# Interface substitutions in a minibinder against a Chitinophagaceae protein

The target was the Por secretion system C-terminal sorting domain-containing protein from Chitinophagaceae.

Target sequence: MHPGNIQLTLLNDGLDLLEVAVSKPGDLILKVLDVQGRIAKTIIEKVELGAQQLYLNMTDLNTGNYVLNAFIGGTFIQAIRFIKP

Starting binder sequence: SEEEEEEEELREKIKRIFDILIRLDERLIRIFRRLGVPPKKQREIMDRLMQIFGRPLARLIAEIEAAEAEQ

Computed backbone of the complex, before any changes:
Amino acid sequence: MHPGNIQLTLLNDGLDLLEVAVSKPGDLILKVLDVQGRIAKTIIEKVELGAQQLYLNMTDLNTGNYVLNAFIGGTFIQAIRFIKP
Amino acid sequence: SEEEEEEEELREKIKRIFDILIRLDERLIRIFRRLGVPPKKQREIMDRLMQIFGRPLARLIAEIEAAEAEQ
């Protein structure tokens, strides 16, 4: 049973799109790791059962490589590597 | 202190995983180009690799947060 999945789309103009599908409602916790091994940002969003779109404000992150780690109800869902322009 | 040492060790492990992901990305791009892998298959392969590395990263995050909560 998969607890959910995510897909990140970087937008050119401020906010970034996160598409989320979860098998149970709860708190979606996103931990963004930088190349120095630090948690550069934590984002917490309440999510409903099923598919939804969230707009993330990651404008405070510098250009570089990151890994977004997602958790729902404390359970790891997925990790996504992305490059912040 | 002992707490600072533990957190630094955890960060070091995260840094090592990051270095591996970056090097793999560079190598896989060259392999995909040489073999003519379609873009959809490239994405499937990269997603599978991120699943493999995502679990140890999640464990390391939990360890850092537990160490911070003890303070």

All structures and binding outcomes described here were predicted by computation, and none was measured.

## Helix 1 and the region around target Arg81

Trial 1 made D19Q in the starting design, which served as the reference. Binder Asp19, in helix 1, had no consistent contact with the target. The substitution caused a large predicted loss, and the variant could not be placed on the target with confidence. The contacts did not explain this result.

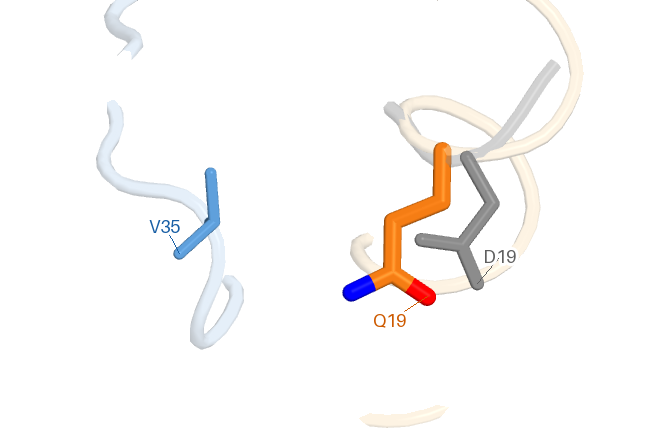
D19Q overlaid on the reference pose near target Val35, with the old side chain in gray, the new one in orange and the target in blue. In every panel, a dashed line is a polar contact in that particular model; the text follows the consensus of the predictions, so the two can differ.

Trial 2 tested R11W/M50V. Binder Arg11 lay against target Gly37, while Met50, in helix 2, covered target Ala79, Ile80 and Arg81. Predicted binding was much weaker, and no reliable arrangement emerged. Tryptophan may have been too bulky beside the target loop, or valine too short to replace methionine, but the two effects could not be separated.

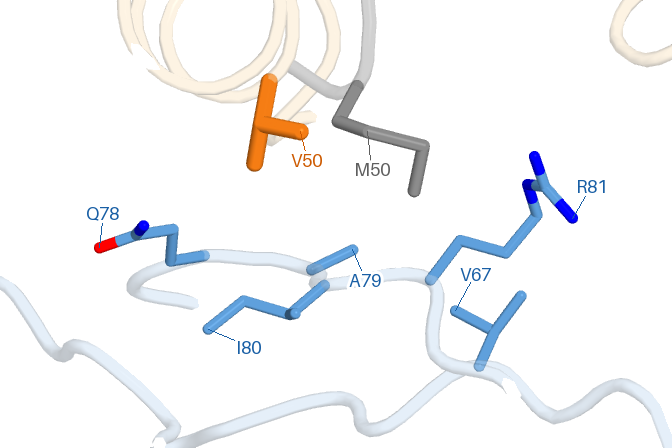
M50V overlaid on the reference pose, with target Val67 and Gln78 through Arg81.

In trial 3, L21G/G54K altered two marginal contacts: binder Leu21 grazed target Val67 and Arg81, and Gly54 grazed target Asn69, Phe76 and Ala79. A large predicted loss followed, leaving the binding mode uncertain. Glycine could have destabilized helix 1, and lysine may have lacked room so close to the target strands.

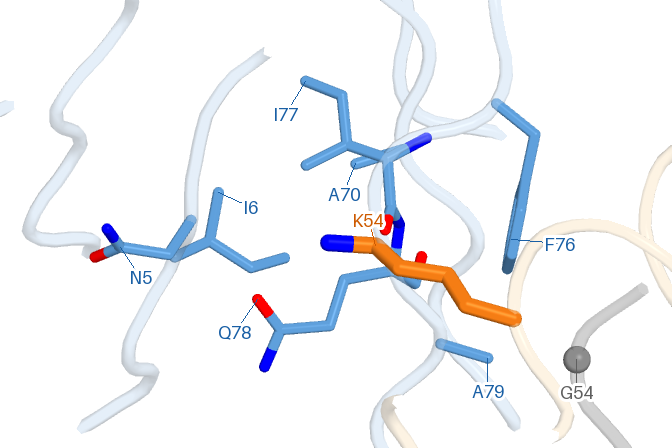
G54K overlaid on the reference pose, with target residues including Phe76, Ile77, Gln78 and Ala79.

Trial 4 introduced D25E/A67V. Binder Asp25 rested against target Arg81 and formed a salt bridge with it, whereas Ala67 made no lasting contact. Predicted binding was stronger, and the variant became the reference. Glu25 kept the salt bridge without the packing, Val67 stayed off the target, and binder Lys15 lost its contact with target Gln36. Glutamate's longer reach or greater helix propensity may have helped, although neither substitution was tested alone.

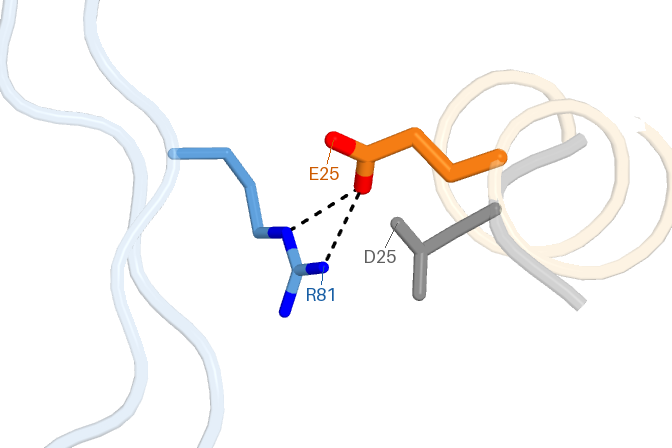
D25E beside target Arg81.

## Helix 2 along the target strands

Trial 5 combined L57I/A58L. Binder Leu57 sat against target Leu33 and Val67, and Ala58 against target Phe71 and Phe76. The pair produced a large predicted loss, with no dependable model of the complex. Leucine may have crowded the two aromatic rings where alanine had fitted, and the branching of isoleucine near the backbone may have suited position 57 poorly.

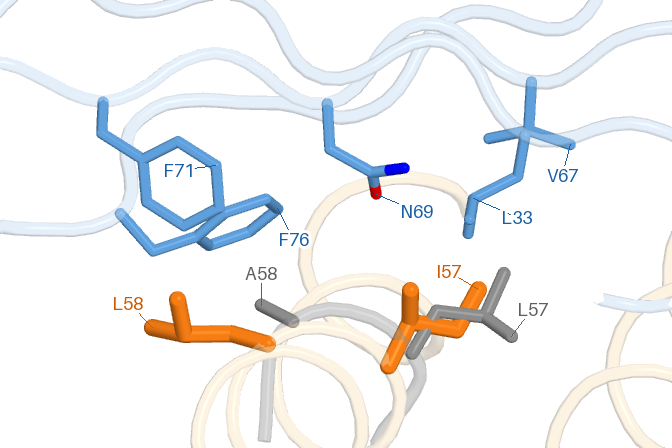
L57I/A58L with target Leu33, Val67, Asn69, Phe71 and Phe76.

Trial 6, Q51N, shortened a binder side chain that only brushed target Ile77 and Gln78. Predicted binding became much weaker, and the binder's position was unresolved. Because asparagine retains the amide, the result suggested that glutamine's extra reach mattered despite its light contact.

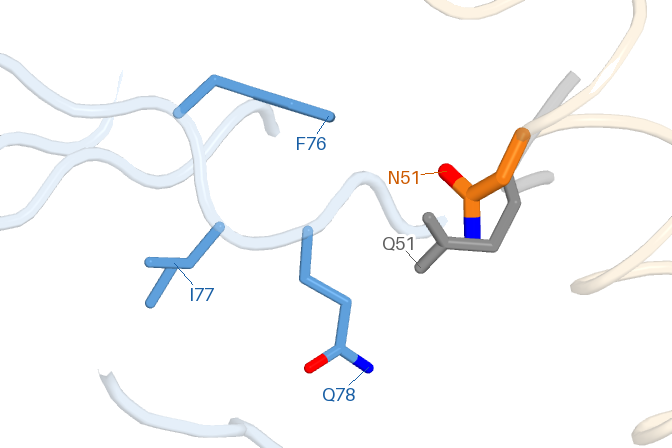
Q51N overlaid on the reference pose, with target Phe76, Ile77 and Gln78.

## Helix 1 at the target loop

Trial 7 made I14L, where binder Ile14 contacted target Leu33 and Gly37. The outcome was a large predicted loss, and no trustworthy pose was found. Leucine and isoleucine are equal in size and similarly hydrophobic, so side-chain shape was the likely cause.

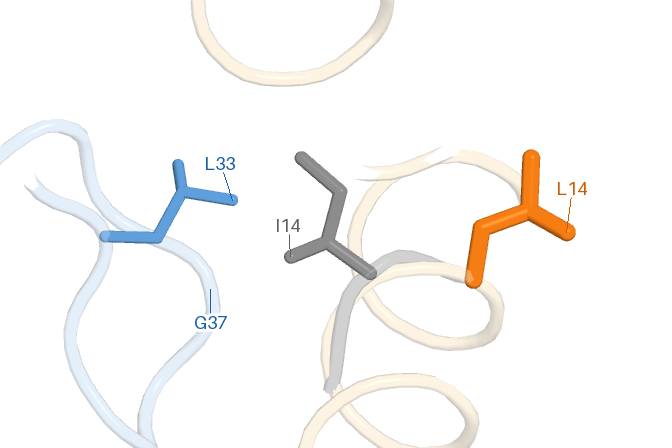
I14L overlaid on the reference pose, with target Leu33 and Gly37.

In trial 8, R11K replaced the binder arginine that, in this reference, lay along target Gly37 and Arg38. Predicted binding was far weaker, with no well-defined placement on the target. Positive charge alone was apparently insufficient, and arginine's flat guanidinium group may have fitted the loop better than lysine's amine.

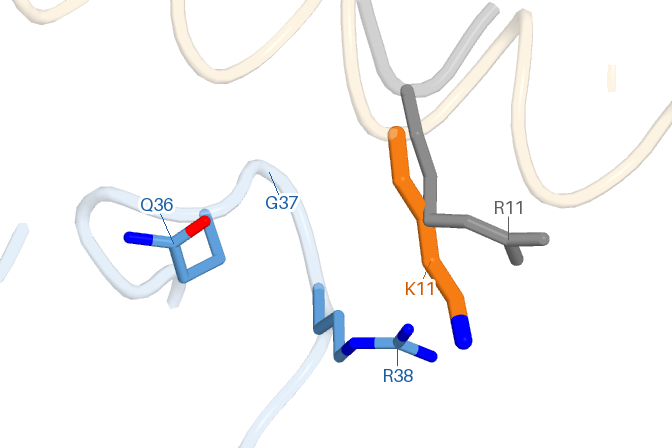
R11K overlaid on the reference pose, with target Gln36, Gly37 and Arg38.

Trial 9 tested F18L/R55I. Binder Phe18 nestled among target Leu33, Asp34, Val35, Asn65, Tyr66 and Val67, and Arg55 leaned on target Phe76. A large predicted loss resulted, and the complex could not be modelled confidently. Removing such a broadly engaged ring was a plausible cause, but the trial did not isolate it from R55I.

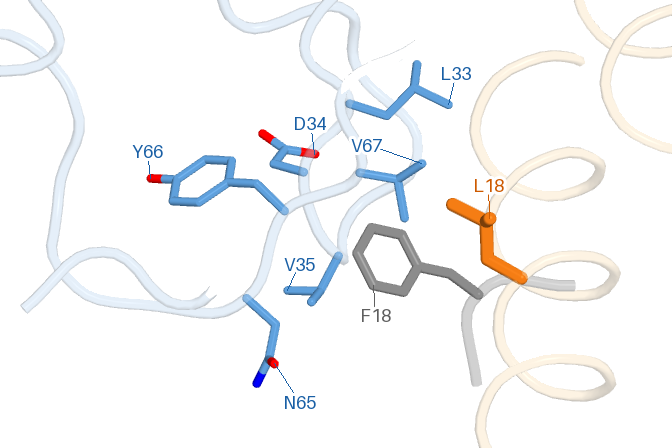
F18L overlaid on the reference pose, with target Leu33 through Val35 and Asn65 through Val67.

## The middle of helix 2 and the patch around target Leu33

Trial 10 introduced P56I in helix 2, where binder Pro56 had no persistent target contact. It gave a large predicted gain and was carried forward in the new reference. Ile56 did not engage the target either, but binder Gln51 gained a hydrogen bond to the backbone of target Ile77, and binder Lys15 again met target Gln36. Proline cannot donate a helical backbone hydrogen bond, so replacing it probably regularized the helix and improved the placement of other side chains.

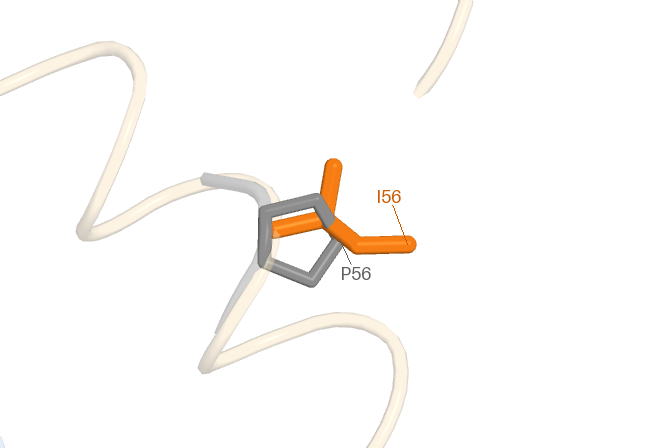
P56I, with no target residue near enough to be drawn.

Trial 11 repeated I14L on this reference, in which binder Ile14 still touched target Leu33 and Gly37. Predicted binding was weaker. Leu14 preserved both contacts, but binder Arg11 no longer lay against target Arg38. The penalty was smaller than in trial 7, suggesting that the Ile56 background better tolerated the altered shape while still favoring isoleucine.

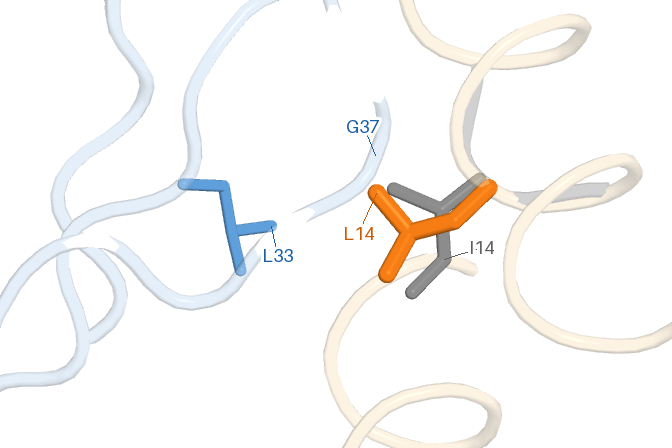
I14L beside target Leu33 and Gly37.

Trial 12 paired R11Y/I61V. Binder Arg11 contacted target Gly37 and Arg38, and Ile61 contacted target Lys31, Leu33 and Asn69. The predicted loss was large. Of these target partners, Tyr11 kept only Arg38 and Val61 only Leu33. Binder Ile14 also lost target Leu33, while binder Glu8 gained a salt bridge to target Arg38. That ion pair apparently could not offset the sparser packing, to which either substitution may have contributed.

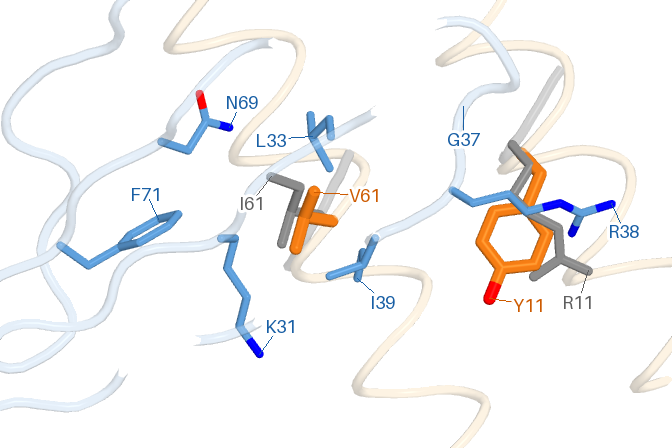
R11Y/I61V with target residues including Lys31, Leu33, Gly37, Arg38 and Asn69.

In trial 13, L57I/I61V changed two binder residues that shared target Leu33, with Leu57 also reaching target Val67 and Ile61 reaching target Lys31 and Asn69. Predicted binding was much weaker. Ile57 merely skimmed target Leu33, Val67 and Asn69, and Val61 met target Leu33 and Ile39. Binder Ile14 and Phe18 both lost target Leu33, which suggested that modest changes of shape in helix 2 had also disturbed the seating of helix 1.

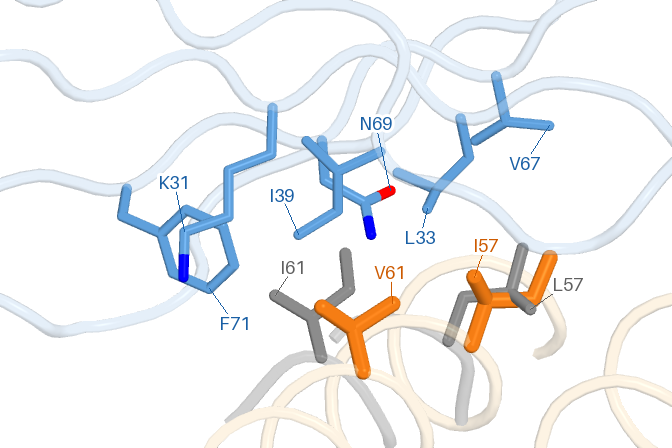
L57I/I61V with target Lys31, Leu33, Ile39, Val67, Asn69 and Phe71.

## The target-facing sides of both helices

Trial 14 made I14N/M50W. Binder Ile14 rested on target Leu33 and Gly37, and Met50 on target Ala79, Ile80 and Arg81. The combination brought a large predicted loss and left no credible pose. Asparagine put a polar group into a hydrophobic contact, and tryptophan replaced a flexible chain with a rigid ring system. Either could have been responsible.

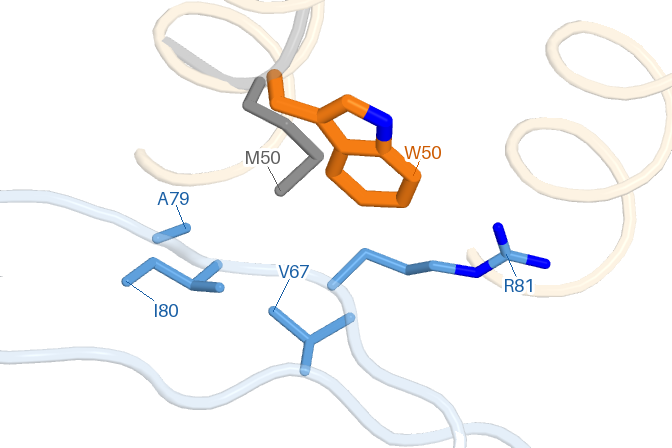
M50W with target Val67, Ala79, Ile80 and Arg81.

Trial 15, R55A, truncated the binder arginine that lay against target Phe76. Predicted binding was essentially unchanged, and the reference kept Arg55. Ala55 still touched the same ring, so the arginine's charge and length probably contributed little.

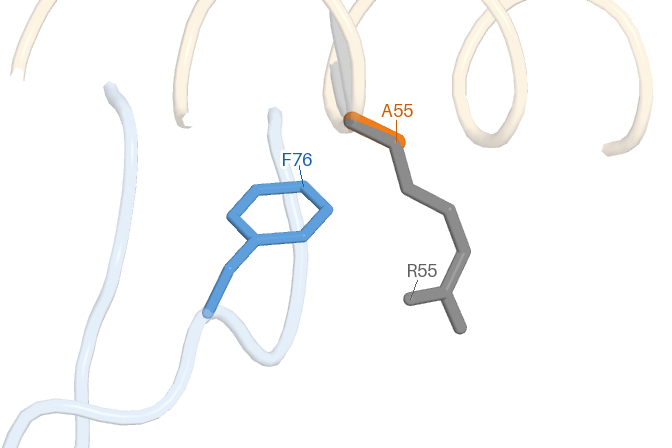
R55A beside target Phe76.

Trial 16 tested K15A/L57F. Binder Lys15 contacted target Gln36, and Leu57 contacted target Leu33 and Val67. A predicted gain made this variant the reference. Both new residues retained those partners, while binder Phe18 lost target Leu33 and gained target Arg81. Phenylalanine may have filled the hydrophobic patch more fully, and alanine may have stabilized helix 1, but their separate contributions were unknown.

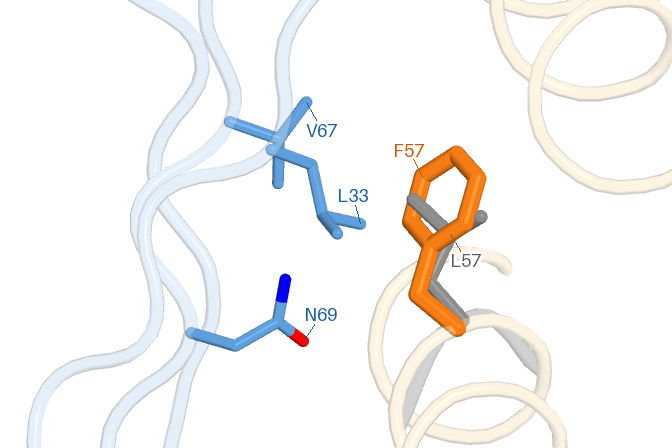
L57F with target Leu33, Val67 and Asn69.

Trial 17 introduced M50E, where binder Met50 spanned target Ala79, Ile80 and Arg81. Predicted binding was far weaker. The binder adopted a different pose, in which Glu50 formed a salt bridge with target Lys31 and a hydrogen bond with target Thr42. Burying a carboxylate at the original, largely nonpolar site was probably unfavorable, even with target Arg81 nearby.

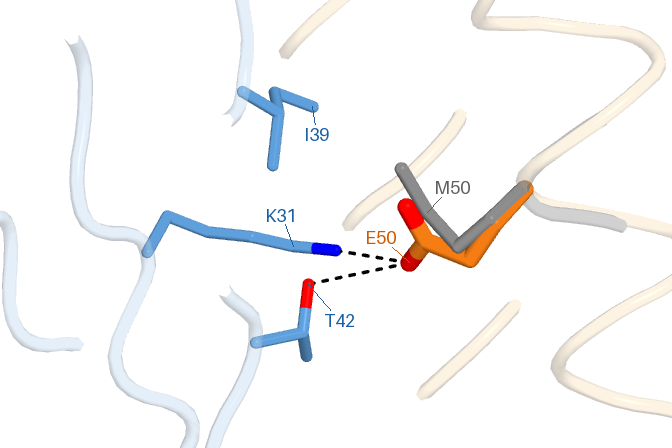
M50E with the reference binder overlaid on the new pose, showing target Lys31, Ile39 and Thr42.

Trial 18 combined M50S/I61F. Binder Met50 covered target Ala79, Ile80 and Arg81, and Ile61 sat among target Lys31, Leu33 and Asn69. The result was a large predicted loss without a reliable binding mode. Serine may have been too small and polar for its site, and phenylalanine too bulky for the other, although the trial could not distinguish these explanations.

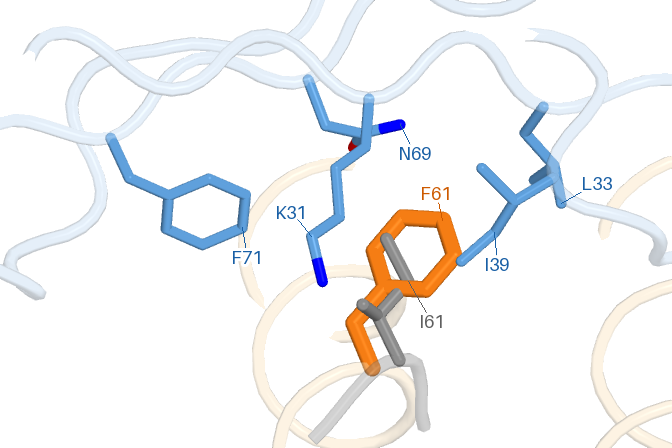
I61F with target Lys31, Leu33, Ile39, Asn69 and Phe71.

## The whole interface

The best design was the variant from trial 16, which carried K15A/D25E/P56I/L57F/A67V. Its predicted binding was much stronger than that of the starting design, and its interface was modelled with confidence.

Final binder sequence: SEEEEEEEELREKIARIFDILIRLEERLIRIFRRLGVPPKKQREIMDRLMQIFGRIFARLIAEIEAVEAEQ

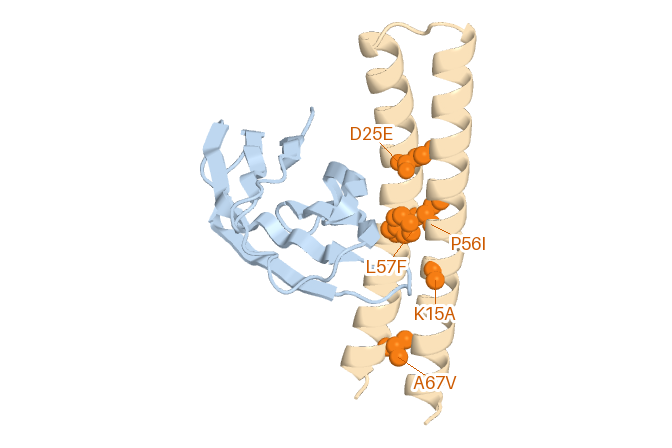
The final complex, with the target in pale blue, the binder in pale orange and the side chains that differ from the start as orange spheres.

The predictions favored a closely fitted hydrophobic center over target Leu33 and Val67, built from binder Ile14, Phe18, Phe57 and Ile61. Beside it, binder Met50 laid a flexible, nonpolar chain across target Ala79 through Arg81, and the small Ala58 faced target Phe71 and Phe76. Single substitutions supported the preferences at binder positions 14 and 50, whereas those at 18, 57, 58 and 61 rested on paired changes.

Around this center, the favored binder had arginine at 11 against target Gly37 and Arg38, glutamine at 51 reaching the backbone of target Ile77, and an acidic residue at 25 paired with target Arg81. Binder Glu65 formed a salt bridge with target Lys31 but was never varied, and position 55 accepted either arginine or alanine. Away from the direct contacts, the predictions preferred aspartate over glutamine at 19 and isoleucine over proline at 56.

The predictions argued against a helix-breaking residue at binder position 56, a negative charge at 50 and, less certainly, a change of size at 50, 54, 58 or 61. They also disfavored the seemingly conservative I14L, R11K and Q51N, indicating that this target called for particular side-chain shapes and lengths as well as the appropriate chemical class.